# Side-chain swaps in a minibinder against an Anaerofustis MarR family regulator

Target, a MarR family transcriptional regulator from Anaerofustis (possibly one domain of it): MSTVENLEFYFKRINDAMISYANNELKELDLTFSQMEVISFLIENKDKKIYQKDIERYFNLSHPTVIGLLKRLQTKELISINISSEDRRKRNIELTDKVFDIKEKMNCKMKEMEKYVRRFLDDDELTELERLLRIICENVIYNL

Starting minibinder, 63 residues: DDDDDENAFLANYMLNYTIERLKMSPEEAEKLRKALEEFKKLGPKPVIYFNLILFFLSIVASR

Modelled complex:
Amino acid sequence: MSTVENLEFYFKRINDAMISYANNELKELDLTFSQMEVISFLIENKDKKIYQKDIERYFNLSHPTVIGLLKRLQTKELISINISSEDRRKRNIELTDKVFDIKEKMNCKMKEMEKYVRRFLDDDELTELERLLRIICENVIYNL
Amino acid sequence: DDDDDENAFLANYMLNYTIERLKMSPEEAEKLRKALEEFKKLGPKPVIYFNLILFFLSIVASR
């Protein structure tokens, strides 16, 4: 088995572990990945007023599909839907504090995973990893 | 495919986590966002590799 095939195997295993952490949190909340993608969009745009049409455009989803997603999120108290004081036909979508508890839990899980993996690398190995990642980022990622 | 949705979710999460974790400048963050959009066009394996690069960057930042 080639070195490249071995690396792909390990990368997939690590990625699957990360997905498993996310799935455990979603199961507790009875949420789908699609619903959490909407939540992530709202978190990324928390400094802006987000309306239902913004979600429809960003995800390229139909009006009834987005209404259904938003109602399920509202029923679970993850969002609130507020009528705009300036235009009562507009429905502003806001996150609740319950969502930020989810974000903090996921961030804590990621930090725990970092600490766990970090324990297997000494300082020289971390320095070499950083050097290699800078090369990859500068020549492959940032030049896209 | 459901696997594509999971990887896209993970990539969006990892992107924002990494930007915050590494305290990336707005310019660096925007380059990384553009890179993710290009990787999504290439298929699920490039997105998986993107996720892993972000994860290893966070490990380096943890010291």

The site was largely helical. Binder helix 1 lay against target M18, I19, F33, E37, M106 and M110, while helix 2 met target I141, Y142 and L144. Helix 3 covered a hydrophobic stretch including target F11, I14, V117, L129 and L133. All structures and outcomes here were computed with a structure prediction model, not measured, and real binding may differ.

## A8→N and I48→L

The mutant carrying A8→N and I48→L ranked level with the starting design, which remained the running best. In helix 1, N8 gave up alanine's marginal contact with target E37. In helix 3, L48 kept isoleucine's contact with target N15 and also reached target F11 and K12, without a net benefit.

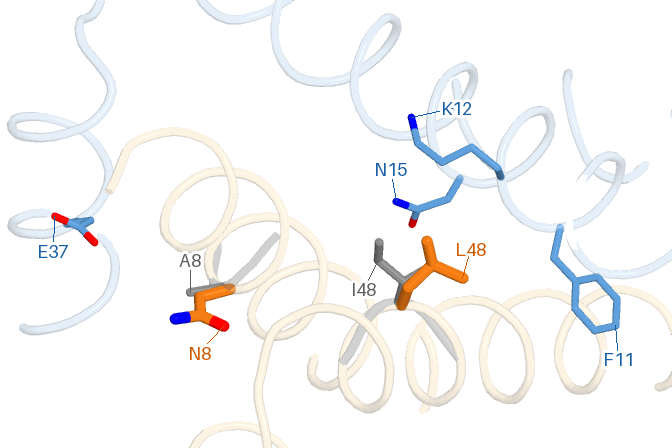
I48→L and A8→N near target F11, K12, N15 and E37, with old side chains gray, new ones orange and target residues blue. Throughout, dashed lines are the polar contacts of just the one model drawn; the text goes by what most predictions agree on, which may be fewer bonds.

## D5→V and A8→R

Together, D5→V and A8→R were favored by the calculation, giving a new running best. Both original helix 1 residues had only grazed target E37. V5 now rested on target F33, and R8 formed a salt bridge with target E37. Removing an acid and adding a base beside this glutamate probably improved charge complementarity, although neither swap was tested alone.

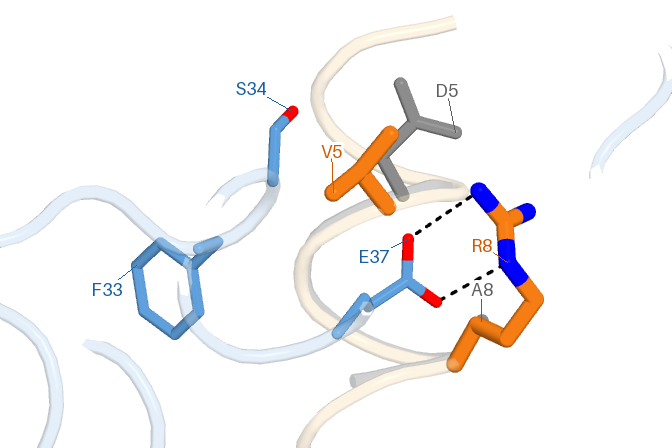
D5→V and A8→R with target F33, S34 and E37.

## E6→A, L42→K and S58→L

The E6→A, L42→K and S58→L mutant was predicted to bind more tightly and was carried forward. A6 retained contact with target I19 and F33 while removing a charge from that nonpolar patch. In helix 2, K42 brushed target L144, where leucine had made no stable contact. In helix 3, L58 lay against target E114 without serine's hydrogen bond. Elsewhere, binder N51 gained a hydrogen bond to target N15, while binder S62 and R63 lost theirs to target R118 and T127. The gain could not be assigned to one swap.

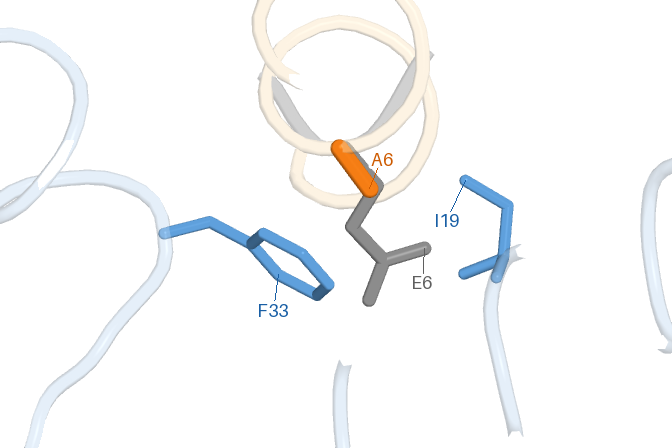
E6→A beside target I19 and F33.

## A6→E and L10→W

Combining A6→E with L10→W was predicted to be neutral, and neither was kept. Binder L10 had touched target M18 and I19; the larger tryptophan spread over target I19, A22, L26, F33 and M106. Both new helix 1 residues hydrogen-bonded to target N23. However, binder R8 lost its salt bridge to target E37, which may have offset these additions.

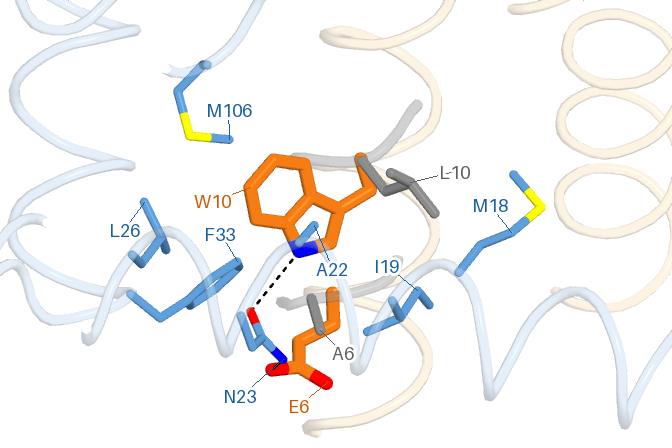
L10→W and A6→E among target M18, I19, A22, N23, L26, F33 and M106.

## M24→W and L52→F

With M24→W and L52→F, the design scored below the running best and was discarded. Loop position 24 made no lasting target contact with either side chain. In helix 3, F52 kept leucine's contacts with target F11 and I14 but lost target N15, and binder M14 and F39 came away from target M18 and V140. The ring may have been too bulky for close seating.

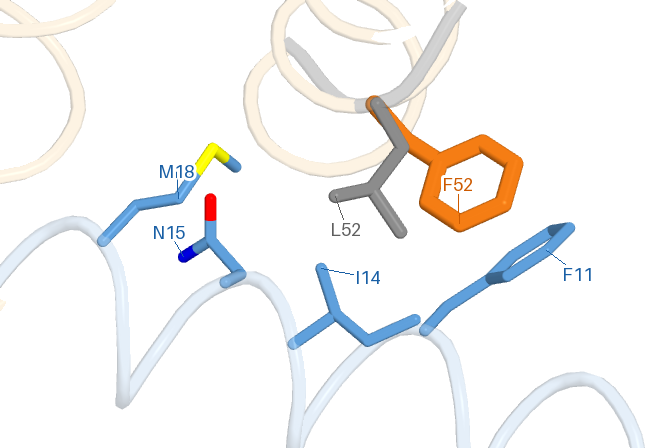
L52→F with target F11, I14, N15 and M18.

## V5→D, A6→E and R8→E

The swaps V5→D, A6→E and R8→E were jointly disfavored by the calculation and dropped. D5 lost valine's contact with target F33, and E8 lost the salt bridge to target E37, while E6 still met target I19 and F33. Repulsion between this more acidic stretch of helix 1 and target E37 was a plausible cause.

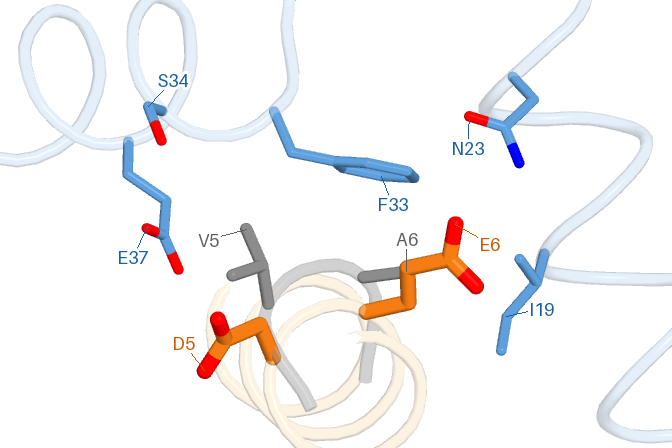
A6→E and V5→D near target I19, N23, F33, S34 and E37.

## I53→M and L57→M

Introducing I53→M and L57→M left the ranking essentially unchanged, so the running best stood. Binder position 53 shifted from target I136 to C137, and position 57 loosened its contact with target L133. Flexible methionines in helix 3 seemed compatible with this hydrophobic surface but offered no advantage.

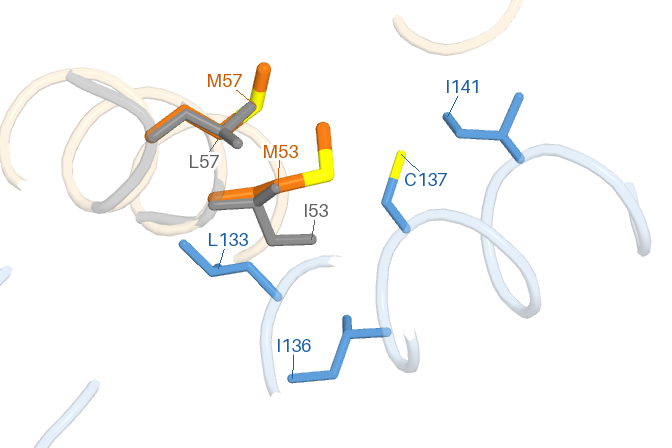
I53→M and L57→M with target L133, I136, C137 and I141.

## F55→P and F56→V

The F55→P and F56→V mutant ranked far lower and was rejected. Binder F55 had spanned target M18, M110, M113 and V117, of which proline retained only M18. V56 still reached target L129 and L133 and added E130. Losing two aromatic rings probably reduced hydrophobic burial, and proline, which lacks a backbone amide hydrogen, may also have distorted helix 3.

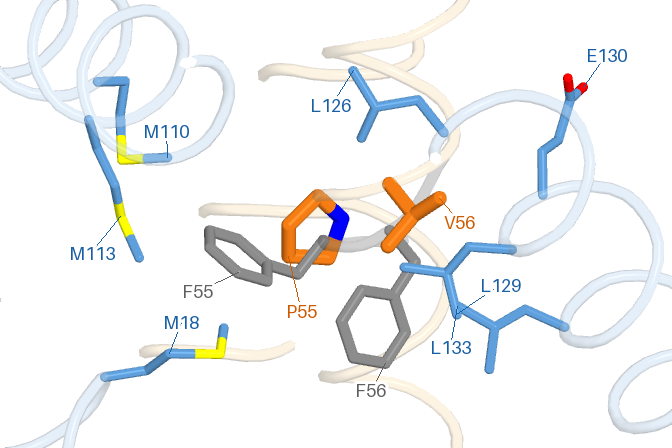
F56→V and F55→P among target M18, M110, M113, L126, L129, E130 and L133.

## E38→I and Y49→L

The calculation was indifferent to E38→I with Y49→L, and the pair was not adopted. In helix 2, I38 settled against target L144, which glutamate had only skimmed. In helix 3, L49 kept little of tyrosine's contact with target F11. The two effects may have cancelled.

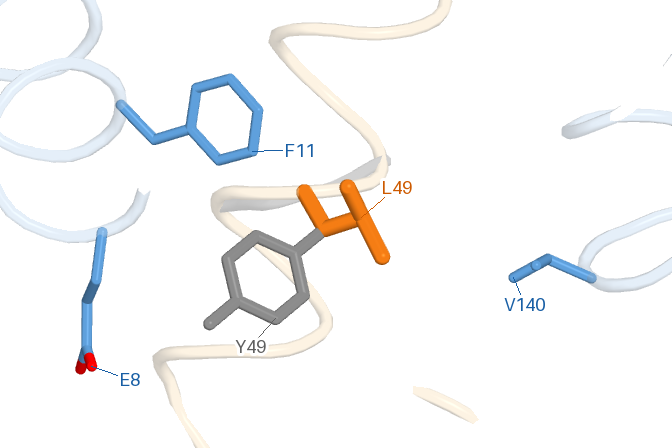
Y49→L beside target E8, F11 and V140.

## Y17→K, K31→V and V60→R

As a set, Y17→K, K31→V and V60→R were predicted to be strongly deleterious and were not retained. In helix 1, Y17 had contacted target N107 and M110 and hydrogen-bonded to target E114; lysine scarcely reached N107. V31 lost a helix 2 contact with target Y142. In helix 3, R60 exchanged hydrophobic contact with target L129 for contact with T127 and a salt bridge to E130. The new charge pair apparently could not compensate for packing lost across all three helices.

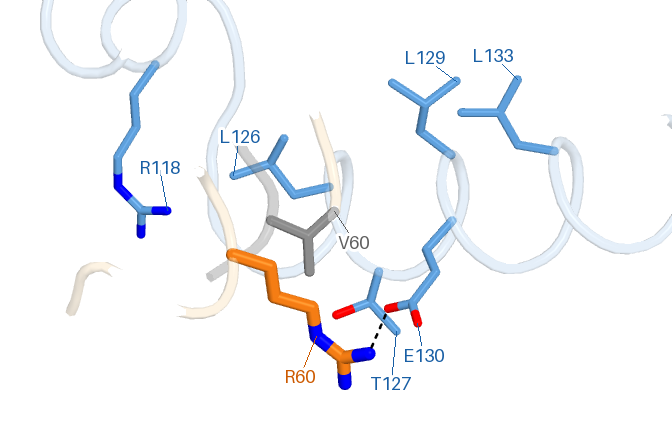
V60→R with target R118, L126, T127, L129, E130 and L133.

## L58→H and S62→R

The L58→H and S62→R mutant was predicted to bind more weakly and was set aside. H58 stayed against target E114 and gained a backbone hydrogen bond to target R118, whereas R62 lost serine's slight contact with both. Binder M14 also left target M18. A positive charge near target R118 may have been unfavorable, but the contacts gave no clear explanation.

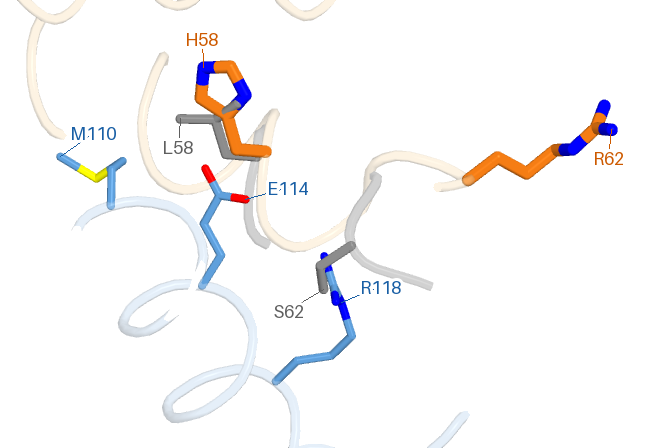
L58→H and S62→R near target M110, E114 and R118.

## D1→S and L52→V

Pairing D1→S with L52→V produced a mutant that scored above the running best and replaced it. The binder's first residue stayed clear of the interface. V52 preserved leucine's contacts with target F11, I14 and N15, while binder I48 gained target F11 and K12, and binder F56 gained target I14. A smaller side chain may have let helix 3 sit closer, consistent with the earlier phenylalanine result, although D1→S could have contributed.

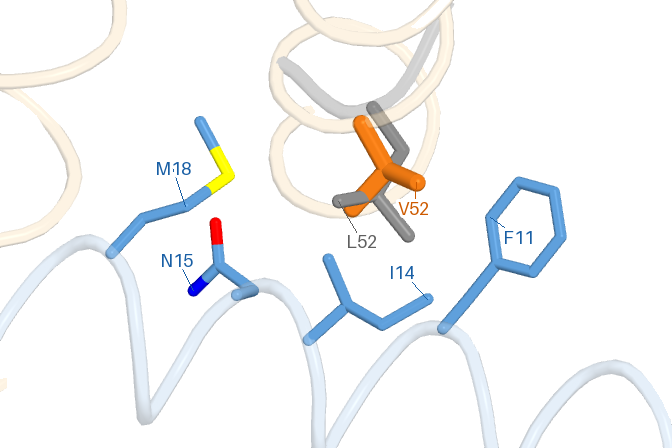
L52→V against target F11, I14, N15 and M18.

## L10→V, N16→H and L57→H

No clear change in rank followed L10→V, N16→H and L57→H, and none was kept. Binder position 10 traded target M18 for I19, H16 turned a marginal contact with target E44 into a hydrogen bond, and H57 maintained leucine's contacts with target L133 and C137. These positions appeared fairly tolerant.

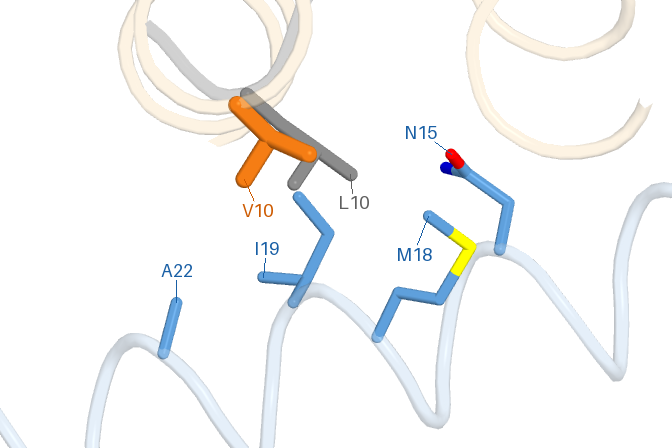
L10→V with target N15, M18, I19 and A22.

## N7→L and L32→A

The N7→L and L32→A mutant scored on a par with the running best and did not displace it. L7 could not form asparagine's hydrogen bond to target N15, and A32 lost faint helix 2 contacts with target I141 and Y142. Neither interaction seemed essential.

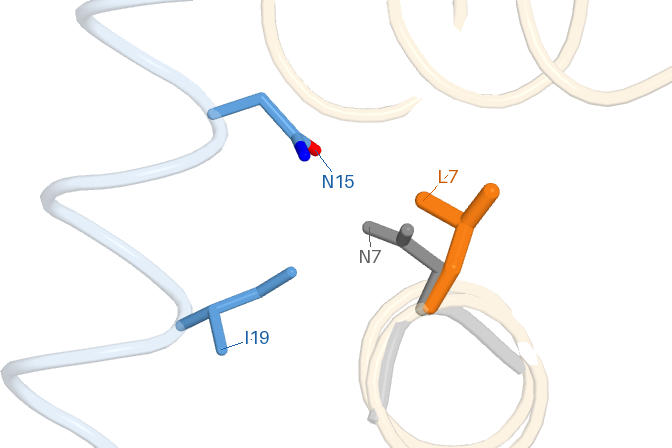
N7→L beside target N15 and I19.

## Y13→R and N51→Y

The calculation strongly disfavored Y13→R with N51→Y, and both were dropped. Binder Y13 had nestled against target M106 and M110, hydrogen-bonding to target N107 and the M106 backbone. Arginine kept only M110 and formed a salt bridge with target E37. In helix 3, Y51 lost asparagine's hydrogen bond to target N15, and neighboring I48 and V52 also lost contacts. Lost aromatic packing at 13, added bulk at 51, or both could have been responsible.

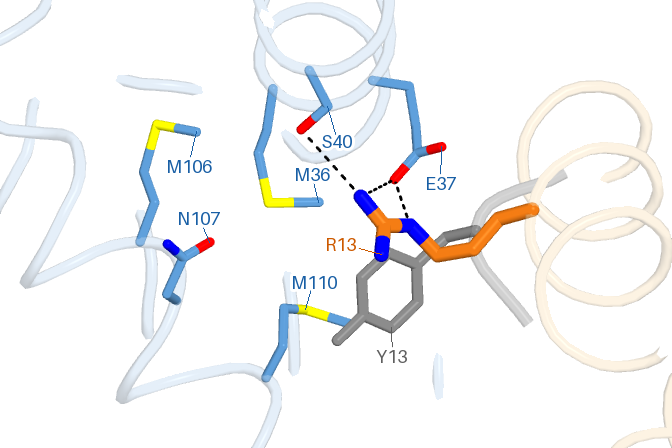
Y13→R among target M36, E37, S40, M106, N107 and M110.

## Y13→F and S62→G

The combination of Y13→F and S62→G was predicted to be neutral, leaving the running best in place. F13 lost tyrosine's hydrogen bonds but stayed against target M106 and M110, suggesting that the ring mattered more than the hydroxyl. Binder G62, replacing a serine that hardly touched the target, gained a backbone hydrogen bond to target R118, so some compensation was possible.

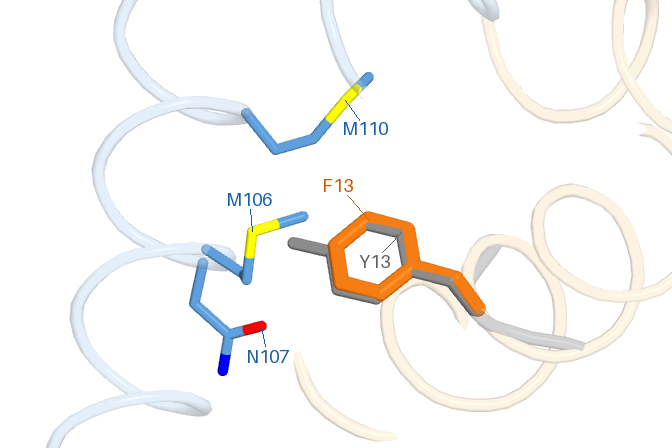
Y13→F with target M106, N107 and M110.

## The design with D1→S, D5→V, E6→A, A8→R, L42→K, L52→V and S58→L

The best design overall carried these seven swaps. It ranked far higher than the start, and its interface was predicted with confidence.

Final sequence: SDDDVANRFLANYMLNYTIERLKMSPEEAEKLRKALEEFKKKGPKPVIYFNVILFFLLIVASR

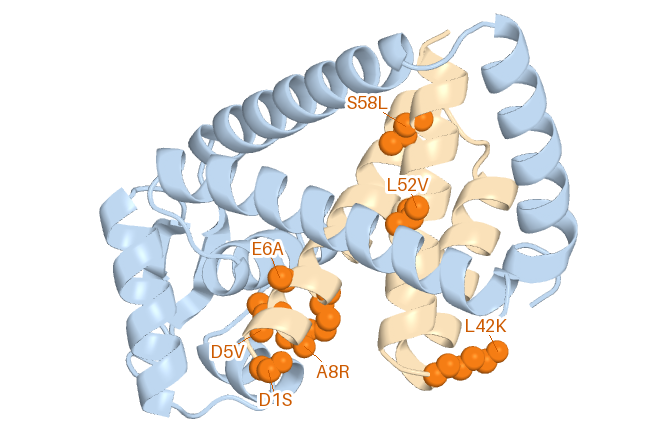
The final complex, with the target pale blue, the binder pale orange and side chains that differ from the start as orange spheres.

The predictions favored an aromatic core: binder Y13 (or phenylalanine) and Y17 around target M110, F55 against target M18, M110, M113 and V117, and F56 against target F11, I14, L129 and L133. Around it, they favored small nonpolar residues at binder positions 5 and 6 beside target F33, arginine at 8 opposite target E37, compact valine at 52, and leucine at 58. These preferences were inferred from swaps made in groups.

The changes to avoid, by the same predictions, were an acidic cluster near target E37, bulky rings at binder positions 51 and 52, proline within helix 3, and charged replacements for the core aromatics. Arginine at binder position 60 or 62 also appeared only in disfavored mutants, and new salt bridges or hydrogen bonds did not rescue designs that had lost aromatic packing.